# A nanobody against a RelE/ParE family toxin

The surface covered by this nanobody ran from an exposed β-strand across two helical stretches, where charged side chains surrounded a small hydrophobic patch. It belonged to a type II toxin-antitoxin system RelE/ParE family toxin from Euryarchaeota. All structures and binding effects described here were predicted by a model, and none is an experimental finding.

Target sequence: MSYRVKVHRRVEKFLKTIPKKEKERIKVLILSLENPYEVPHVRVKGEKGVYRARVGKYRILYSVFEEEGLVLVLKVDKRERVYG

Starting nanobody: EVQLVESGGGLVRAGGSLRLSCAASLRSPTLRPNVMGWFRQDPGKEREFVAAIDWSDSVTSYPDSVKGRFTISKDNARNAVYLQMNNLKPEDTAVYYCAVLVRIDPDGTLELYWGQGTQVTVSS

Residues were numbered sequentially along each chain, without an antibody numbering scheme. In the starting complex, L110 and L112 of the binder's CDR3 formed backbone hydrogen bonds with target strand residues V7 and V5. Binder F39, F49 and L101 covered the target's hydrophobic V28, I30 and L31, while D54 and D57 in CDR2 paired with target K27 and K23. Each mutant was made from the current lead, initially the starting nanobody, and all mutations were in the binder.

## L112A

Against the starting nanobody, L112A was predicted to make a better binder. The leucine had rested against target V5 and L31. Alanine kept the backbone hydrogen bond and packing with V5 but gave up L31, which binder A99 and W114 now touched. A smaller side chain may have let these neighbours settle onto the helix. The mutation was carried forward.

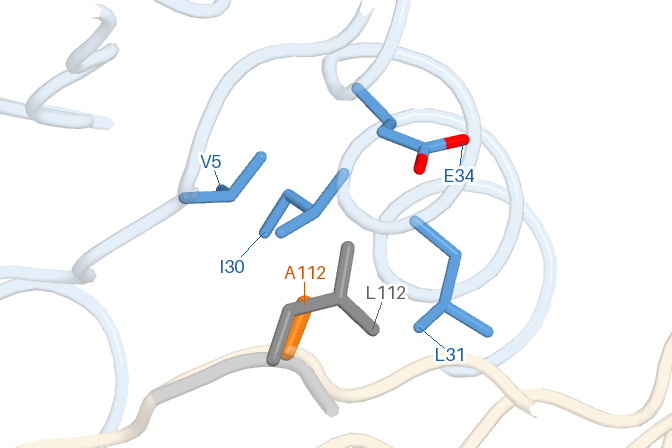
L112A beside target V5, I30, L31 and E34, with the old side chain gray, the new one orange and target residues blue. The close-ups each come from a single predicted structure, whose polar contacts are dashed; the description keeps to bonds found in a majority of the models.

## V59A

One would expect V59A to bind more weakly than the current lead. This CDR2 valine had lain against target K20 and E24, which alanine hardly reached. Lysine and glutamate have nonpolar stems beneath their charged ends, and leaving them uncovered with nothing in compensation was a plausible cost. Valine stayed.

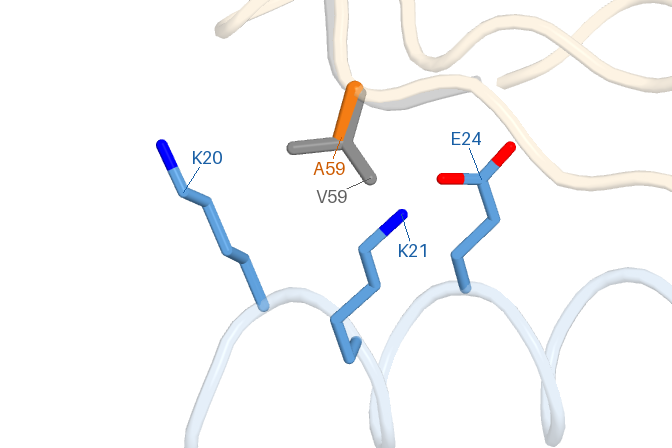
V59A near target K20, K21 and E24.

## S61N+A99I

The computed outcome of S61N+A99I was a greatly destabilized complex. Position 61 in CDR2 still met target E24, and position 99 in CDR3 still met target L31. Elsewhere, binder L101 came away from target I30, and binder N34 lost its hydrogen bond to target E12. The bulkier isoleucine may have shifted the fit, but neither mutation was tested alone. The pair was dropped.

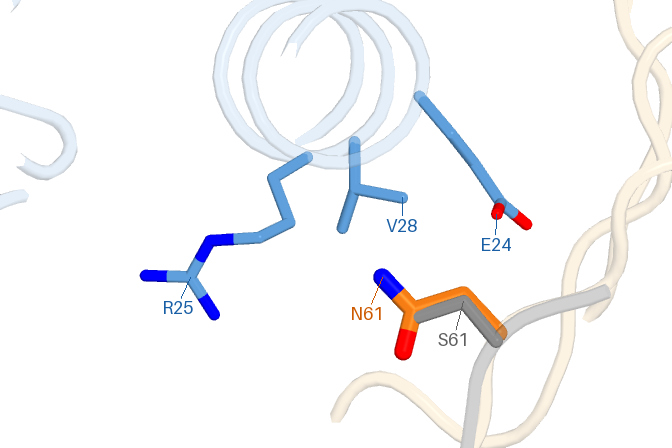
S61N with target E24, R25 and V28.

## A112W

The A112W mutant bound far less tightly than the current lead in the prediction. Alanine had fitted against target V5, whereas with tryptophan the binder could not be placed reliably. The likely inference was that an indole ring needed more room than the strand pairing allowed.

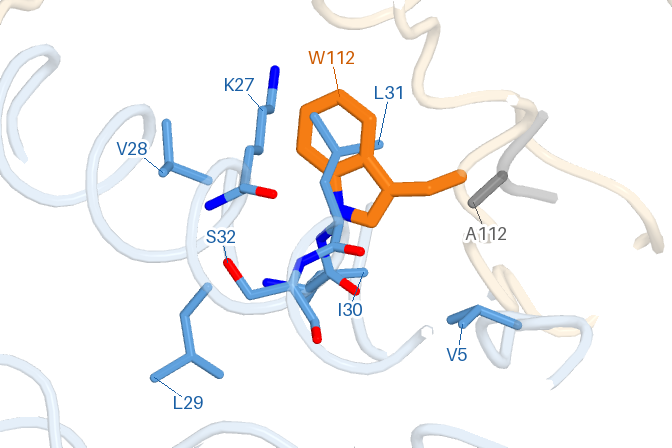
A112W laid onto the earlier design's pose, near target V5 and K27 through S32.

## A52H

Predicted affinity went sharply down with A52H. The CDR2 alanine had only grazed target E24 and V28, and the histidine mutant gave no trustworthy binding arrangement. A residue with little contact can still occupy a cramped space, as this one probably did.

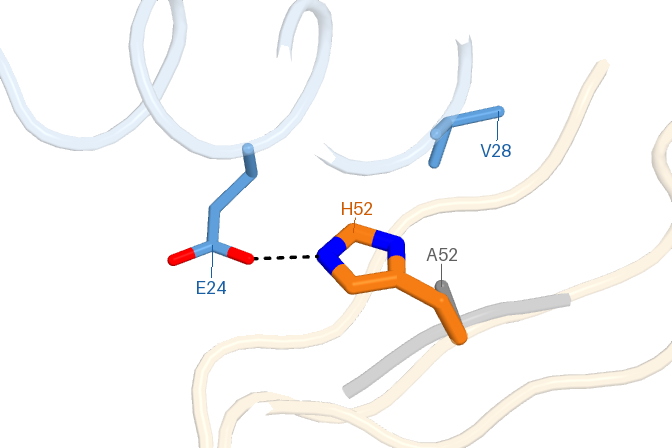
A52H facing target E24 and V28.

## E111D

Against the current lead, E111D was predicted to leave a poorer binder. The CDR3 glutamate had both lain along target K6 and formed a salt bridge with it. Aspartate, one methylene shorter, preserved the salt bridge but lost the packing, suggesting that length mattered here even with the charge conserved.

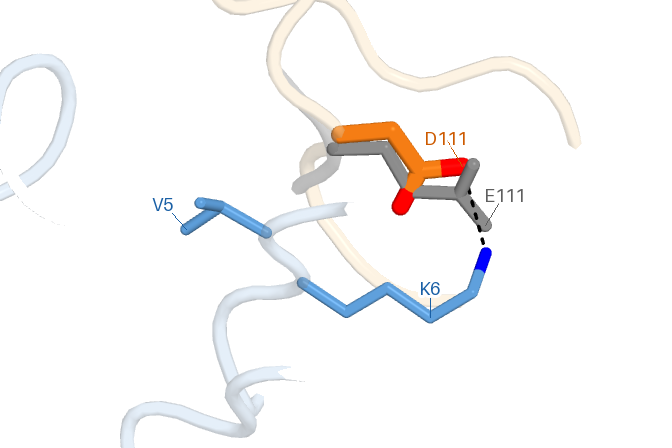
E111D alongside target V5 and K6.

## A112F

Compared with the current lead, A112F would be expected to bind much more weakly. Alanine's pairing with target V5 gave way to a complex too uncertain to interpret. Alanine had now outperformed leucine, tryptophan and phenylalanine, which pointed to a size limit at position 112.

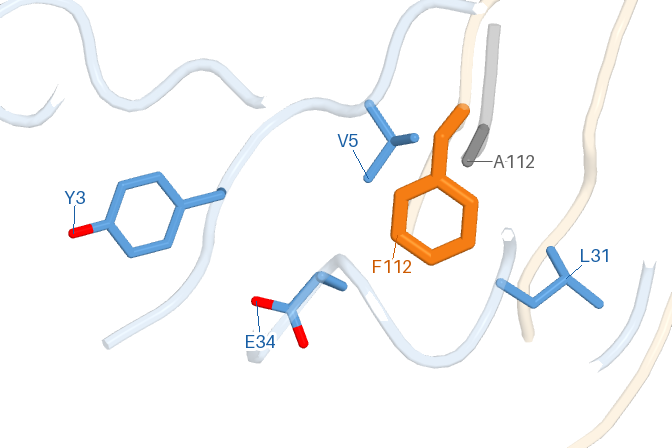
A112F among target Y3, V5, L31 and E34.

## T60Y

T60Y left the modelled stability of the complex about unchanged. The CDR2 threonine had only brushed target K21 and E24, and tyrosine likewise made little contact with E24. The ring apparently found no useful surface at this margin of the interface, and it was not kept.

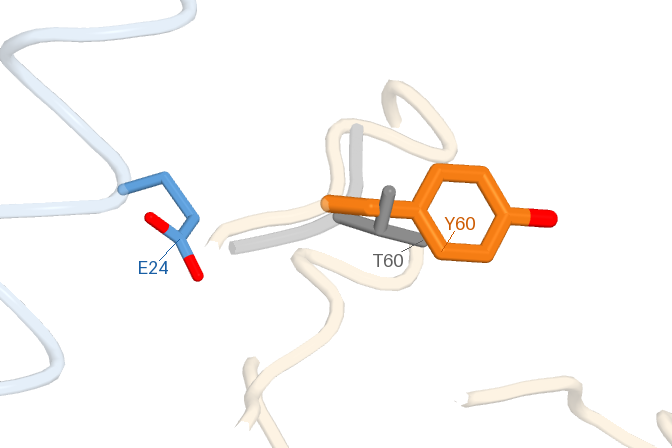
T60Y near target E24.

## A52T+L110S

As modelled, A52T+L110S bound far less tightly than the current lead. Binder L110 had been touching target V7 and E12. Serine kept the backbone bond to V7 and added a hydrogen bond to E12, but lost the packing. Binder T52 gained a hydrogen bond to target E24 and contact with V28, while binder A99 and L101 lost touch with target L31 and I30, respectively. The new polar bonds seemed a poor exchange for nonpolar contact, although either mutation could have been responsible.

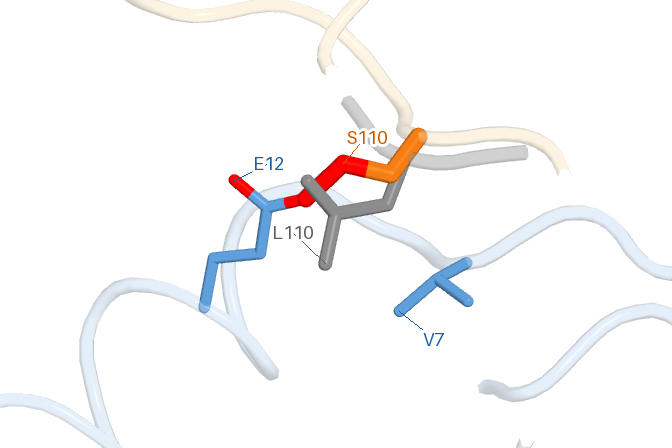
L110S beside target V7 and E12.

## I53T+L110F

With I53T+L110F, computed affinity fell steeply. Position 53 in CDR2 remained at the fringe of target E24, and phenylalanine retained leucine's contacts with target V7 and E12. Binder N34 lost its hydrogen bond to target E12, and binder D107 left target R9. These modest changes did not explain so large a drop or show which mutation caused it.

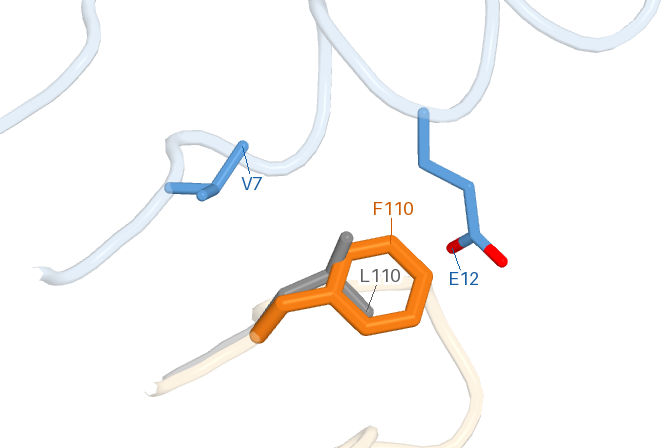
L110F beside target V7 and E12.

## V59T+D107E

V59T+D107E was predicted to make a better binder than the current lead. Threonine touched target K20 and E24 more lightly than valine had, and glutamate at CDR3 position 107 leaned on target R9 as aspartate had. The contacts offered no clear reason for the gain, and neither mutation could claim it alone. Both were carried forward alongside L112A.

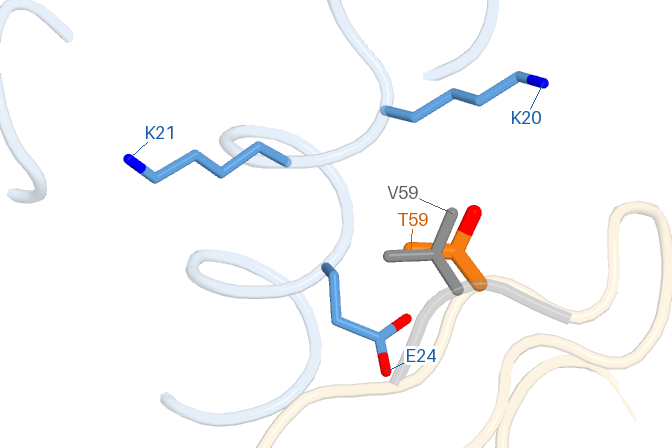
V59T near target K20, K21 and E24.

## E107S

One would expect E107S to bind about as tightly as the current lead. Serine removed the negative charge and most of the contact with target R9, so that contact appeared to contribute little. Glutamate stayed in the lead.

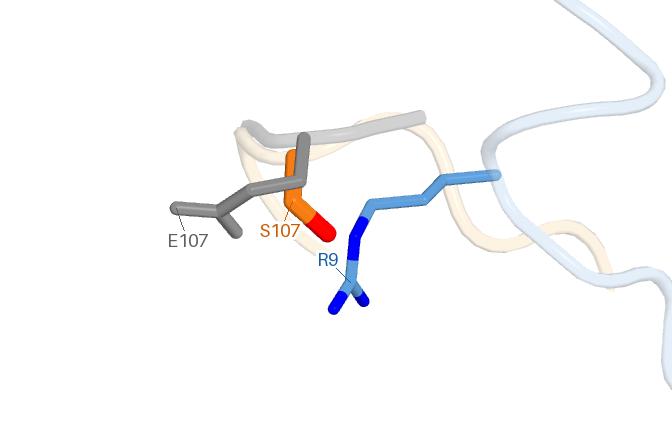
E107S next to target R9.

## L110Y

L110Y strongly destabilized the predicted complex. Tyrosine preserved leucine's backbone bond and packing with target V7, and it also reached target E12 and hydrogen-bonded to it. However, binder N34 lost its own bond to E12, and binder D57 lost its salt bridge with target K23. The larger side chain may have won local contacts at the expense of the wider fit. This single mutation gave the most direct evidence for keeping leucine.

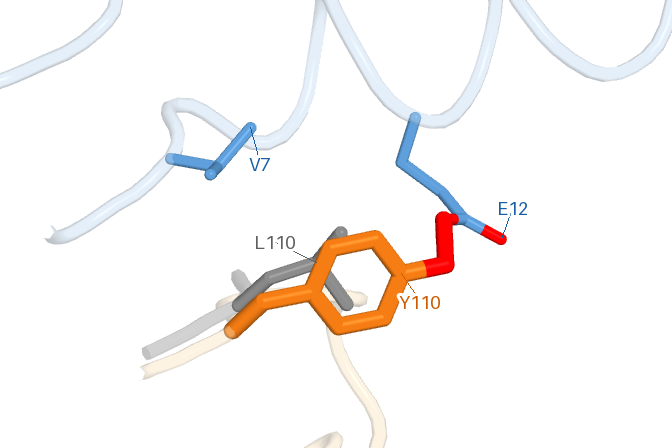
L110Y beside target V7 and E12.

## V35F

In the prediction, the V35F mutant bound more tightly than the current lead. This CDR1 valine had reached only target K27, whereas phenylalanine spread across E24, K27, V28 and L31 on one face of the helix. Binder D54 and D57 also gained salt bridges with target K23 and K20, respectively. The ring probably filled space that valine had left open over the hydrophobic patch. V35F joined the lead.

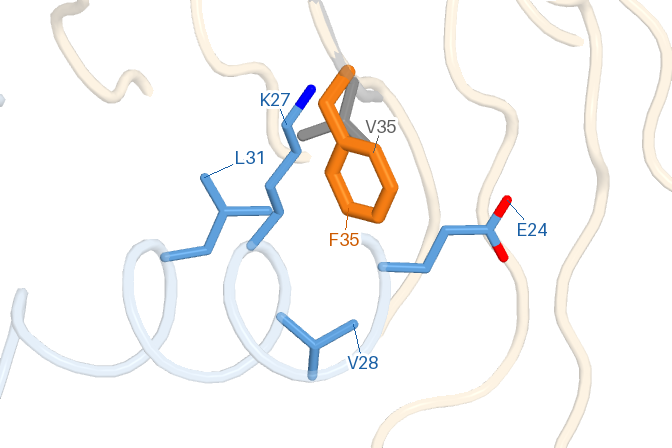
V35F facing target E24, K27, V28 and L31.

## F35T+L110F

Predicted affinity for F35T+L110F was far below that of the current lead. Threonine still touched target K27 and hydrogen-bonded to E24, but no longer covered V28 or L31. Binder F110 kept its hold on target V7 and added contact with E12. Losing the ring at 35 was a plausible cost, though L110F had also appeared in an earlier unfavorable pair and the effects could not be separated.

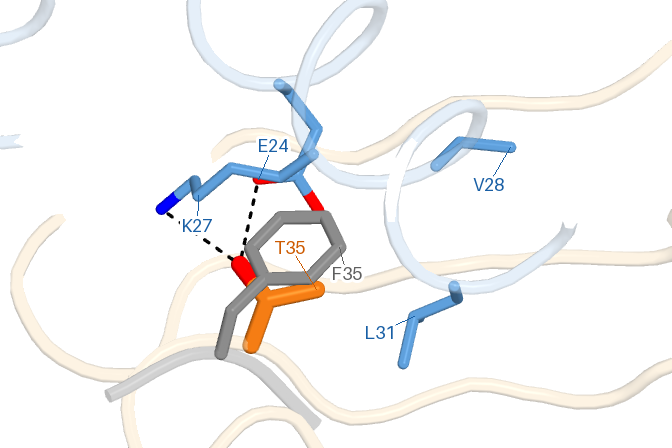
F35T facing target E24, K27, V28 and L31.

## S61R

Against the current lead, S61R was predicted to leave binding essentially unchanged. Arginine kept serine's contact with target E24 and extended to target R25, bringing positive charges together. Extra packing and repulsion may have cancelled, and serine was retained.

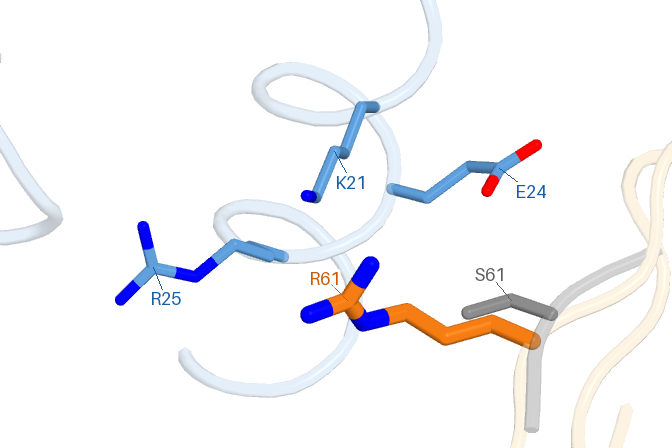
S61R with target K21, E24 and R25.

## V100A

V100A would be expected to bind about as tightly as the current lead. Neither side chain at this CDR3 position did more than skim target L31, consistent with a minor role. Binder D57 lost its salt bridge to target K20 without evident cost. The mutation was not adopted.

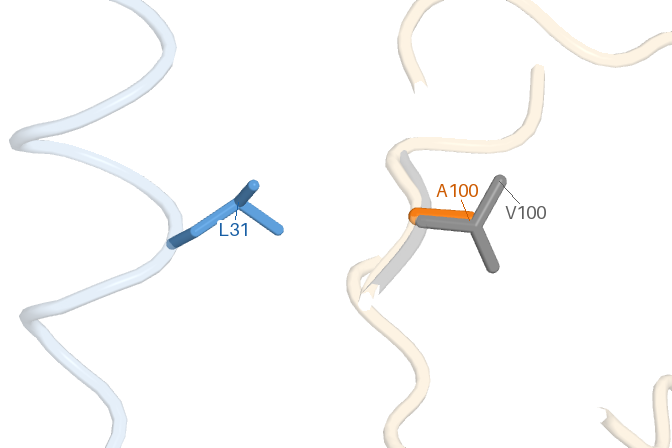
V100A near target L31.

## F35W

The modelled outcome of F35W was a much less stable complex. Tryptophan held on to target K27 and L31 but lost phenylalanine's contacts with E24 and V28, and binder L101 slipped off target I30. Since valine had also done worse than phenylalanine, the site seemed to need a particular size and shape.

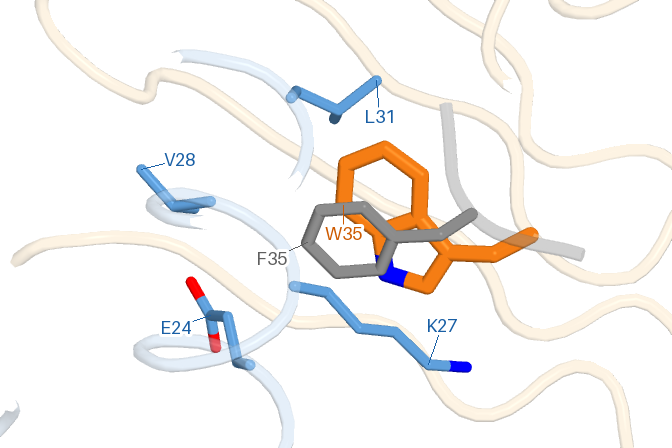
F35W facing target E24, K27, V28 and L31.

## The final design

The best design was V35F+V59T+D107E+L112A. It was predicted to bind far better than the starting nanobody, and its interface was modelled with confidence.

Final sequence: EVQLVESGGGLVRAGGSLRLSCAASLRSPTLRPNFMGWFRQDPGKEREFVAAIDWSDSTTSYPDSVKGRFTISKDNARNAVYLQMNNLKPEDTAVYYCAVLVRIDPEGTLEAYWGQGTQVTVSS

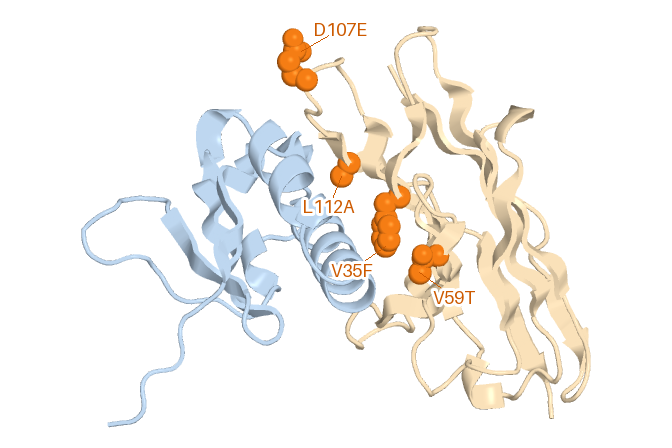
The whole final complex, with the target pale blue, the binder pale orange and the side chains that differ from the start shown as orange spheres.

## What this target wants from a binder

Over the helix, the predictions favored closely fitted hydrophobic cover. Phenylalanine at binder position 35 spanned target E24, K27, V28 and L31, with binder F39, F49, A99, L101 and W114 completing the patch. Complementary charges lay around it: binder D54 and D57 faced target K20, K23 and K27, and binder R47 faced target E34. Those charged binder residues were never mutated, so their importance was inferred from contacts alone.

Along the strand, the predictions favored backbone pairing with target V5 and V7, supported by leucine at binder position 110, glutamate over aspartate at 111, and a small alanine at 112. Threonine at 59 and glutamate at 107 were favored as a pair, while positions 60, 61, 100 and 107 each tolerated a single substitution without gain.

The predictions argued against aromatic rings at 112, tyrosine at 110, histidine at 52, tryptophan at 35 and alanine at 59. They also disfavored S61N+A99I and every pair that replaced L110. Several of the weakest predicted binders had gained hydrogen bonds, so the models favored matching each side chain to the available space over simply adding polar contacts.